# Designing an antibody Fv against a phage antirepressor KilAC domain

The surface this antibody covered ran from a helical patch rich in charged side chains, across neighboring strands, to a short cysteine-bearing loop. It belongs to a phage antirepressor KilAC domain-containing protein from Gammaproteobacteria.

Target sequence: PKAPKAAFVDHYVDVGTSKSLRETAKILKMPEKAMIERLIEDRLLFRQSGKLLPFASEKVKPLFTVKTGTAECGHNYTQTRVTAEGMRFIAEQYATELML

Starting Fv: VH: QVQLPESGPRLVKPSETLSLTCSVSGESISNRNFLWTWIRQHPGKGLEWIGNIQSDGKTYYSPSLKTRLTISIDTSKNQFYLRLNSATAADTAVYYCARVIQRVDYFGRETGTIDVWGQGTTVTVSS VL: DIVMTQSPLSLPVTPGEPASISCRSSQSVVDDNDHSLLDWYLQKPGQSPQLLIYLADKRESGVPDRFSGSGSGTYFTLKISRVEAEDVGVYYCMQMLRIPATFGQGTKVEIK

Structure prediction before any mutation:
Amino acid sequence: PKAPKAAFVDHYVDVGTSKSLRETAKILKMPEKAMIERLIEDRLLFRQSGKLLPFASEKVKPLFTVKTGTAECGHNYTQTRVTAEGMRFIAEQYATELML
Amino acid sequence: QVQLPESGPRLVKPSETLSLTCSVSGESISNRNFLWTWIRQHPGKGLEWIGNIQSDGKTYYSPSLKTRLTISIDTSKNQFYLRLNSATAADTAVYYCARVIQRVDYFGRETGTIDVWGQGTTVTVSS
Amino acid sequence: DIVMTQSPLSLPVTPGEPASISCRSSQSVVDDNDHSLLDWYLQKPGQSPQLLIYLADKRESGVPDRFSGSGSGTYFTLKISRVEAEDVGVYYCMQMLRIPATFGQGTKVEIK
Repeated sequence: PKAPKAAFVDHYVDVGTSKSLRETAKILKMPEKAMIERLIEDRLLFRQSGKLLPFASEKVKPLFTVKTGTAECGHNYTQTRVTAEGMRFIAEQYATELML
Repeated sequence: QVQLPESGPRLVKPSETLSLTCSVSGESISNRNFLWTWIRQHPGKGLEWIGNIQSDGKTYYSPSLKTRLTISIDTSKNQFYLRLNSATAADTAVYYCARVIQRVDYFGRETGTIDVWGQGTTVTVSS
Repeated sequence: DIVMTQSPLSLPVTPGEPASISCRSSQSVVDDNDHSLLDWYLQKPGQSPQLLIYLADKRESGVPDRFSGSGSGTYFTLKISRVEAEDVGVYYCMQMLRIPATFGQGTKVEIK
């Protein structure tokens, strides 16, 4: 039988299934700044207090996750990460324009 | 104009507890965007980080001081505190409280940076 | 502990001339997102430290543009393009990526 859902959760769901914006750009061989500019321009991400956050629409929701945490020295952070579906979407939408 | 005056006894006897207060004005210490820190500067030497405290009371201590160190916060008084037990002459220093603010770059990456320092208070540990 | 090593430790300068201070870390101060978590502070005589540069190369608000930071990984530089008398004091680099947060030993800049 398959490993239970609880065992999957114990392996850090956010980390195990999603990639940072930088990792996404590296995997897809896209310039990171250009990729982010397009994501903002196409209203998939927006800035709030400098942070990059995904819009809450049903179209965008499955493309990203938001990881929150606390750094070793105690400051809090918020990090938008790209899901597997988000990776595919970005590749399909922007590969011709940005990938090289 | 955030200000962070430090206060407390300037002379502490060996083996006693060093206690300091940081009184924050111009900003609420319950603001979750900030982290609060203690730093000290030994005579004729550089700066040493002591520890940080979040507005909810969670602490982060320098390992070398951790067994003697307590940092606490009182949001109703807009103050946070340093207690260092079993003081020795090595604890003689200028003590600063300071604020850590989140800095965010273009790519949404965040770091904590000390942006406001108190004026400093000298504590001498001597018989 | 990440050891931060500054060079030089003493830097006598003539006003109007450039100055450069280096900071080396014993371990990378780059986080998981490839940005350098290094800050620069100035402590003027008789004063508390003040922030000059954060994230290795970002100037704090109100800091003159003659100050610039550069570097990544384990080697960082603070430059003053034209030193002024008000720039004297001790300069410190700092990392707050790992506990304990650590400072360099300081570089004393003074007019000769």

All structures here were computed, and the binding changes reflect how a model judged each variant's interface, with nothing measured. Antibody residues carry H: (heavy) or L: (light) and are numbered sequentially along each chain, not by an antibody scheme. Unprefixed residues, such as H75 or L21, are the target's. Each design was built on the best design so far and compared with it.

## CDR-H3 and the contacts around the target loop

For the variant with H:R32S and H:Y106G, we'd expect weaker binding than for the starting Fv. H:32, in CDR-H1, only brushed N76 either way. In CDR-H3, H:Y106 had rested against K33 and R47 and made a backbone hydrogen bond to R47, whereas glycine merely grazed I36 and R47. The H:E110–K51 salt bridge and H:G112–H75 hydrogen bond also went. Losing the ring seems the likelier cause, though it was not isolated.

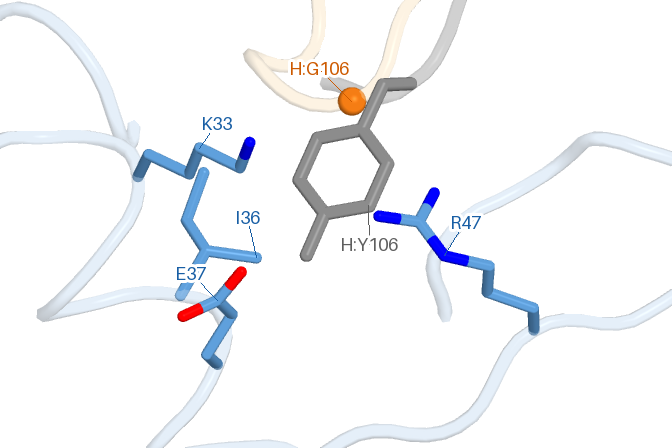
H:Y106G near K33, I36 and R47, with the old side chain in gray, the new residue in orange and target residues in blue. The close-ups each come from a single predicted structure, whose polar contacts are dashed; the text goes by what most predictions agree on, which may be fewer bonds.

The predicted effect of H:Y60F, H:V104R and L:R98T on binding was a large reduction. The model could not place this variant reliably, so its contacts are unknown. Previously, H:Y60 in CDR-H2 had covered C73 and G74, H:V104 had touched G50 and K51, and L:R98 in CDR-L3 had paired with E72. Breaking that pair while putting a positive charge near K51 may have been costly.

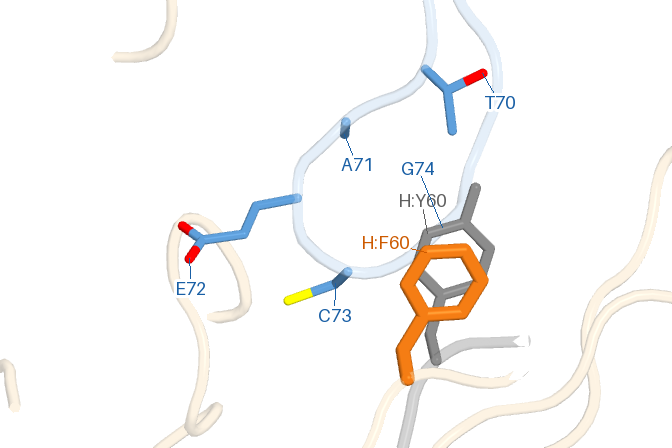
H:Y60F beside E72, C73 and G74.

H:N52H with L:R98I was probably a much worse binder, by the model's estimate, and again had no dependable placement. H:N52 in CDR-H2 had hydrogen-bonded to the C73 backbone, a link that bulkier histidine might not reproduce. Isoleucine could not supply the charge that L:R98 had offered E72.

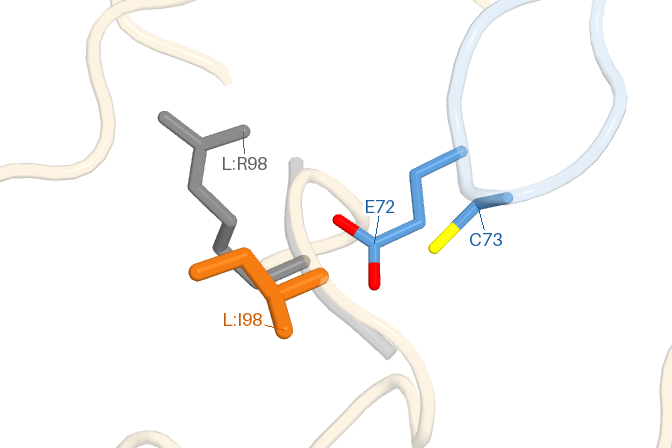
L:R98I next to E72 and C73.

## CDR-H3 between the helices and strands

H:I101V and H:F107D together were predicted to make binding stronger. H:101 had no lasting target contact in either form. H:F107 had lain against E32, K33 and I36, while the aspartate formed a salt bridge with R22, despite sitting near the like-charged E32. H:D105 also paired with R22, H:Y106 reached I36, and L:H35 settled against R22.

Meanwhile, H:R109 lost both its bridge to E32 and its unfavorable proximity to R22, and L:D34 lost its bridge to R22. Surrounding that arginine with CDR-H3 acids plausibly outweighed the losses. Both changes were carried forward.

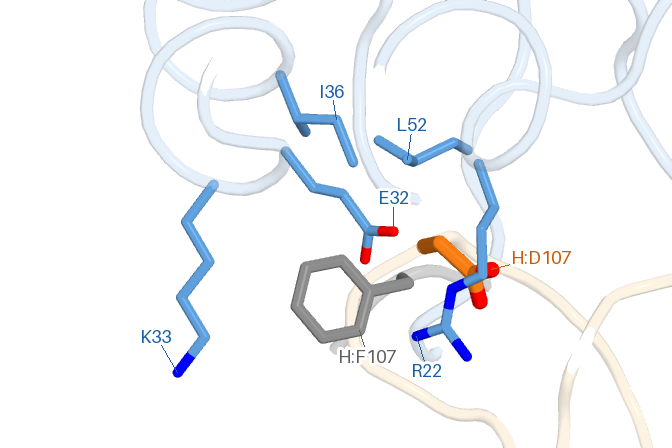
H:F107D among R22, E32, K33 and I36.

The binder with H:E110D was a weaker predicted hit than the best design so far. Aspartate kept the K51 salt bridge, the contact with Y77 and the hydrogen bond to the T78 backbone, and H:Q102 gained a hydrogen bond to K51. The shorter side chain no longer lay against K51, a small difference that may not fully explain the drop.

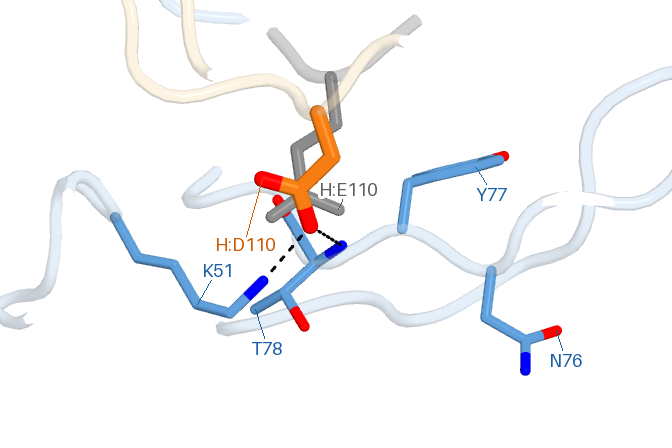
H:E110D beside K51, Y77 and T78.

For H:L35T, H:D105E and H:D107M combined, we'd expect far weaker binding. No trustworthy complex emerged. H:L35 in CDR-H1 had covered G74 and H75, and both aspartates had paired with R22. Shrinking the leucine, lengthening one acid and neutralizing the other could have disturbed both areas at once.

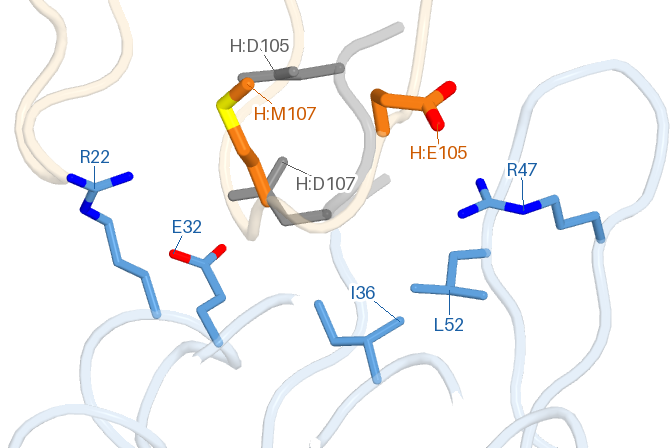
H:D105E and H:D107M near R22, E32 and R47.

The modelled effect of H:Y60F, H:V104T and H:E110D was a reduction in binding. Phenylalanine still covered C73 and G74, so those contacts did not need the hydroxyl. Threonine lost valine's contact with G50, and H:D110 only skimmed Y77, with no link to K51 or T78. H:Y106 traded its packing against R47 for E32. The damage thus appeared to lie mainly in CDR-H3.

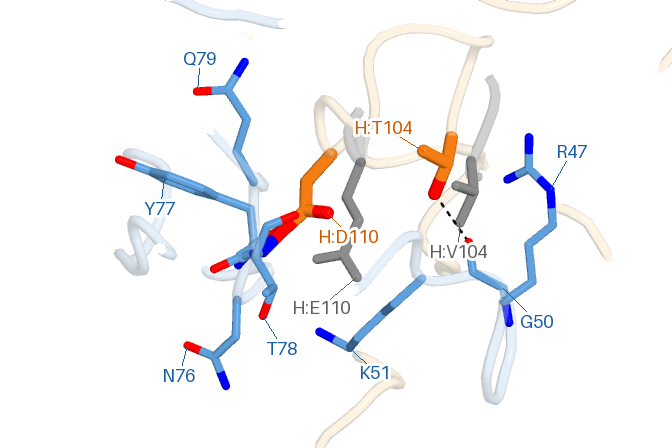
H:V104T and H:E110D near G50, K51, Y77 and T78.

H:V104Y was probably a better binder, going by the prediction. In the best design so far, valine touched only G50, whereas tyrosine lay against both G50 and K51. A flat ring suits the exposed backbone of a glycine and the hydrocarbon stem of a lysine, which may explain the gain. This change was kept.

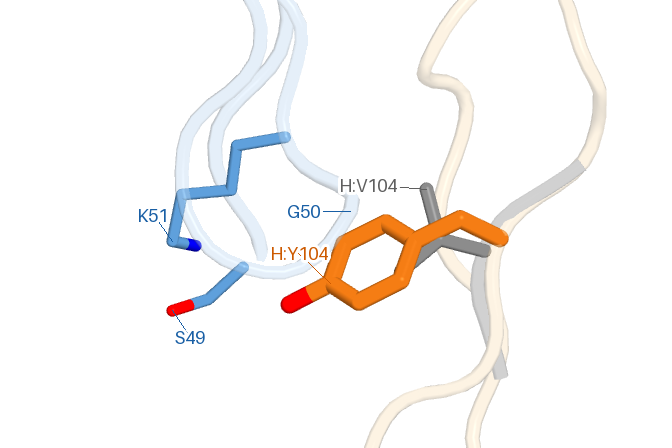
H:V104Y beside S49, G50 and K51.

## The C73–N76 stretch and its neighbors

H:F34Y with H:Y60H was predicted to make binding much weaker. H:34, in CDR-H1, had no consistent target contact before or after. Histidine at H:60 still touched C73 but lost G74. Nearby H:Q54 lost its hydrogen bonds to the G74 backbone and N76, and the H:D107–R22 bridge broke. The smaller, more polar ring may have supported CDR-H2 less well.

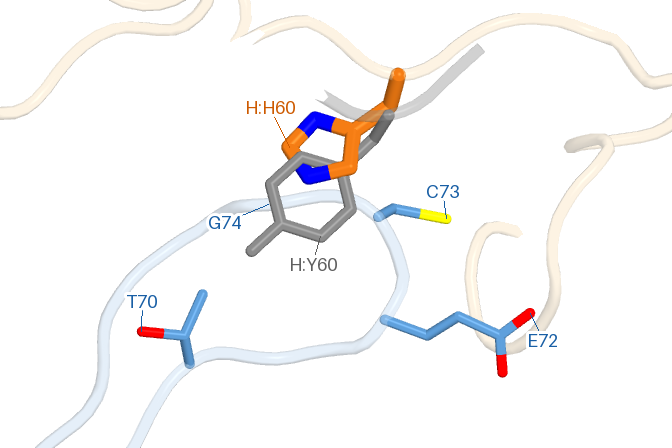
H:Y60H near E72, C73 and G74.

The binder carrying H:L35V, H:Y106Q and L:L97V was a far weaker predicted hit. Valine at H:35 kept H75 but lost G74. Glutamine preserved the backbone hydrogen bond to R47 but none of tyrosine's packing against K33, I36 and R47. L:97 was marginal in both forms. The H:Q54–N76 and H:D105–R22 links also vanished, and H:R109 returned to E32 and R22. Reduced nonpolar coverage is a reasonable explanation.

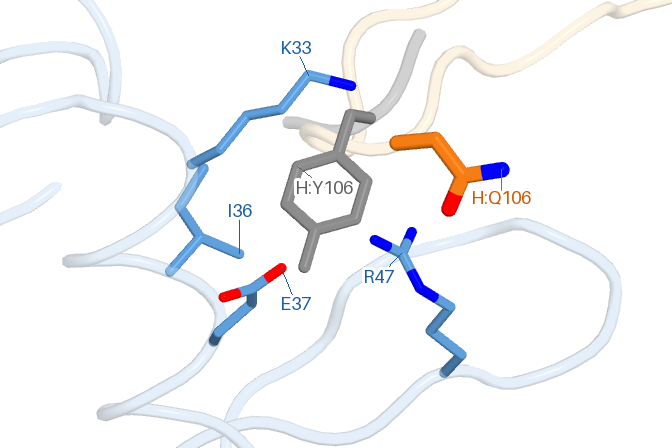
H:Y106Q among K33, I36, E37 and R47.

For H:G112D alone, we'd expect weaker binding. This CDR-H3 glycine had made a backbone hydrogen bond to H75. Aspartate hydrogen-bonded to H75 as well and fitted against both it and C73, while H:Q102 also met H75. However, the H:Q54–N76 and H:D107–R22 links were lost, so the local gain may have come at a cost elsewhere.

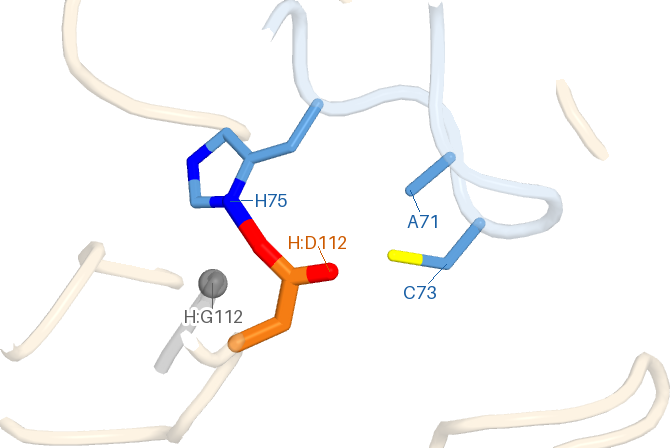
H:G112D beside A71, C73 and H75.

The computed effect of H:Y60Q and L:D34Q was a large reduction in binding. Like histidine, glutamine at H:60 kept C73 but lost G74, and the same H:Q54 hydrogen bonds and H:D107–R22 bridge disappeared. In CDR-L1, L:Q34 retained the backbone hydrogen bond to R22 but lacked the charge that had paired L:D34 with K26. The repeated pattern suggests that H:60 helped position CDR-H2, although it was never changed alone.

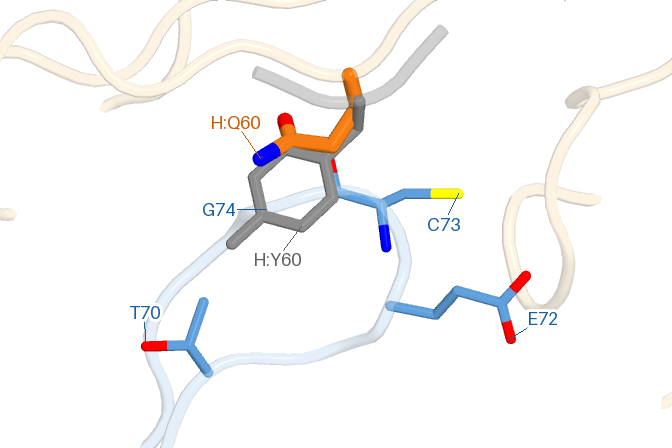
H:Y60Q near E72, C73 and G74.

H:L35Y, H:Y104L and L:I99E together probably gave a much worse binder in the model, which found no convincing arrangement. L:I99 had nestled against E72 and C73, with a backbone hydrogen bond to E72, so glutamate there risked charge repulsion. Tyrosine at H:35 might have crowded G74 and H75, and H:104 lost the ring that had covered G50 and K51.

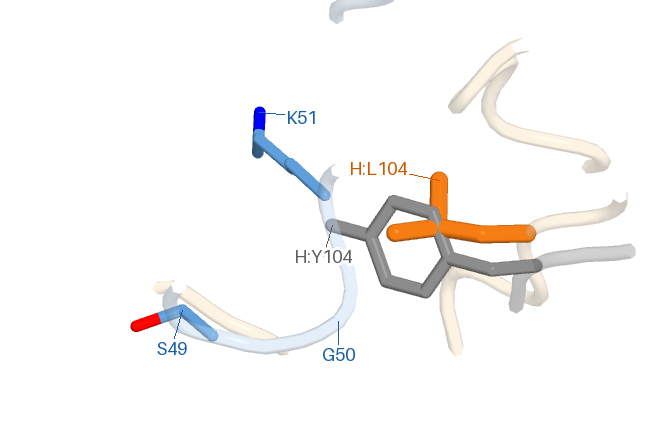
H:Y104L beside S49, G50 and K51.

H:N52M, H:Q54S and H:Y106Q were predicted to make binding far weaker, and the Fv's position was again uncertain. Methionine lacked the amide with which H:N52 had engaged C73, and serine was probably too short to span G74 and N76. Removing the H:Y106 ring may also have loosened the helical side.

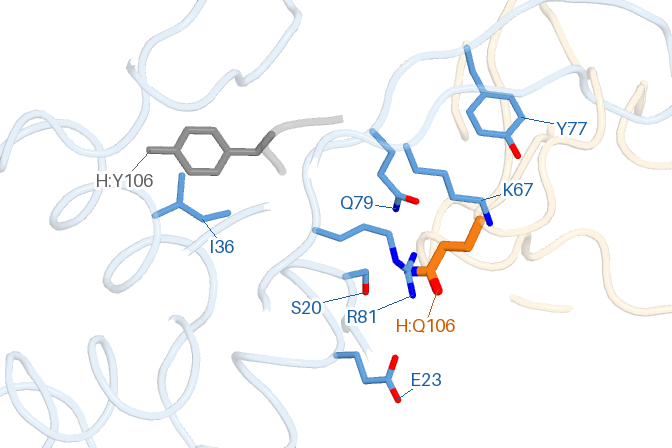
H:Y106Q with the variant laid onto the earlier design's pose, showing target residues including I36, Y77 and Q79.

## CDR-H3 and CDR-H2 across the helices and strands

The binder with H:D107Y was a weaker predicted hit than the best design so far. Tyrosine lay against E32, K33 and I36, as the original phenylalanine had. Both H:D107's and H:D105's bridges to R22 were lost, H:Y106 left I36, and H:R109 again paired with E32 close to R22. This near reversal supports the idea that the aspartate drove the earlier gain from H:I101V and H:F107D.

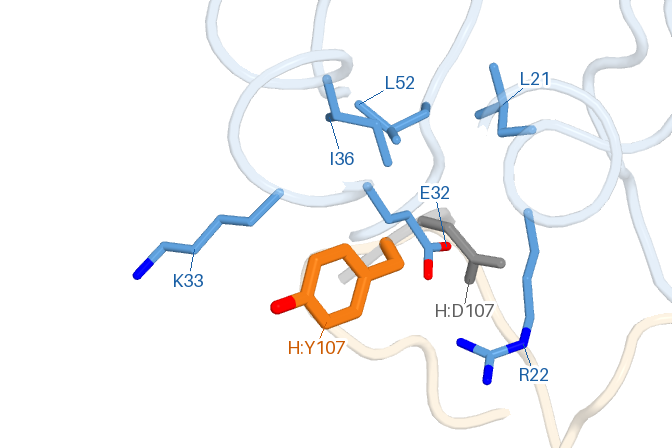
H:D107Y among R22, E32, K33 and I36.

For the variant with H:Q54K, H:R109I and H:G112D, we'd expect much stronger binding. Lysine kept the hydrogen bonds to the G74 backbone and N76 and added packing against G74. Isoleucine replaced arginine's hydrogen bond to Q79 with a nonpolar contact, and H:D112 again engaged C73 and H75. H:L35 reached C73, H:Q102 met H75 and H:Y106 extended to E37, while H:D107 lost its R22 bridge and H:E110 left Y77 and T78.

Since H:G112D had fared worse alone, its partners evidently mattered. Perhaps the longer lysine held N76 where glutamine could not, or removing arginine eased CDR-H3's fit against a basic surface. All three changes were carried forward.

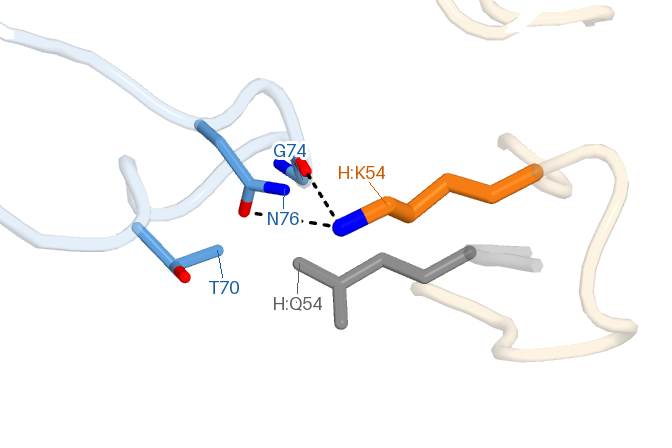
H:Q54K beside T70, G74 and N76.

The predicted effect of H:Y104R on binding was a reduction. Arginine still lay against G50 and K51 but brought a positive charge close to the lysine. That repulsion plausibly explains the result, even though L:D34 shed an unfavorable approach to E23.

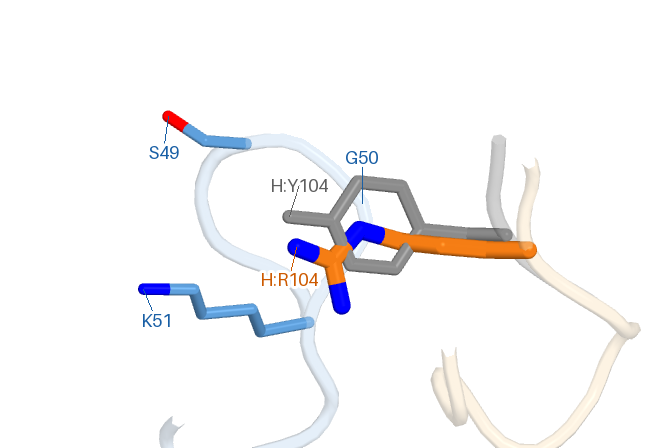
H:Y104R beside S49, G50 and K51.

## What this surface asks of a binder

The best design overall carried H:Q54K, H:I101V, H:V104Y, H:F107D, H:R109I and H:G112D. It had a confidently modelled interface and was predicted to bind far more strongly than the starting Fv.

Final Fv: VH: QVQLPESGPRLVKPSETLSLTCSVSGESISNRNFLWTWIRQHPGKGLEWIGNIKSDGKTYYSPSLKTRLTISIDTSKNQFYLRLNSATAADTAVYYCARVVQRYDYDGIETDTIDVWGQGTTVTVSS VL: DIVMTQSPLSLPVTPGEPASISCRSSQSVVDDNDHSLLDWYLQKPGQSPQLLIYLADKRESGVPDRFSGSGSGTYFTLKISRVEAEDVGVYYCMQMLRIPATFGQGTKVEIK

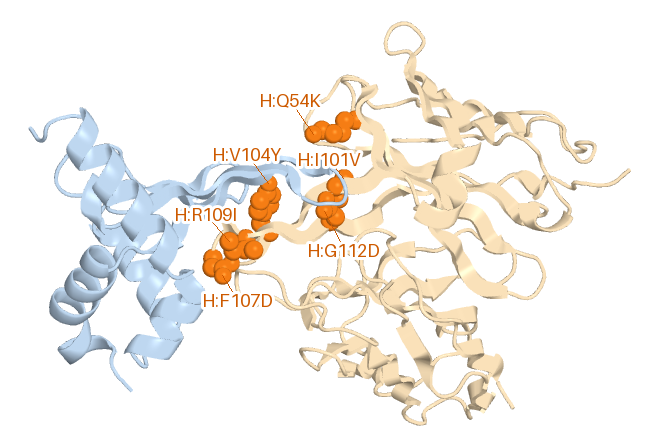
The final complex, with the target in pale blue, the binder in pale orange and side chains that differ from the start as orange spheres.

The predictions favored close coverage of E72 through N76. That meant nonpolar or aromatic side chains at H:L35, H:Y60 and L:I99, hydrogen bonds from H:N52 and H:K54, and a positive charge at L:R98 facing E72. Most of this evidence came from combined changes, so individual contributions remain uncertain. H:D112 against H75 was favored only in the company of H:K54 and H:I109, the latter resting on Q79.

In CDR-H3, the model preferred tyrosine at H:104 over G50 and K51, and at H:106 over K33, I36, E37 and R47. It also favored acids near R22. H:D105 held that salt bridge in the final complex, while H:D107 lay against L21, so aspartate's value there may not rest on its own bridge. Glutamate was preferred to aspartate at H:110 and ended up hydrogen-bonded to H75 and Q79. From the light chain, L:D32 and L:D34 paired with K67 and K26.

The predictions argued against a positive charge at H:104 beside K51 and an aromatic ring at H:107. More tentatively, they disfavored small or polar replacements for H:L35, H:Y60 and H:Y106, and removing the charges that faced E72 and K26.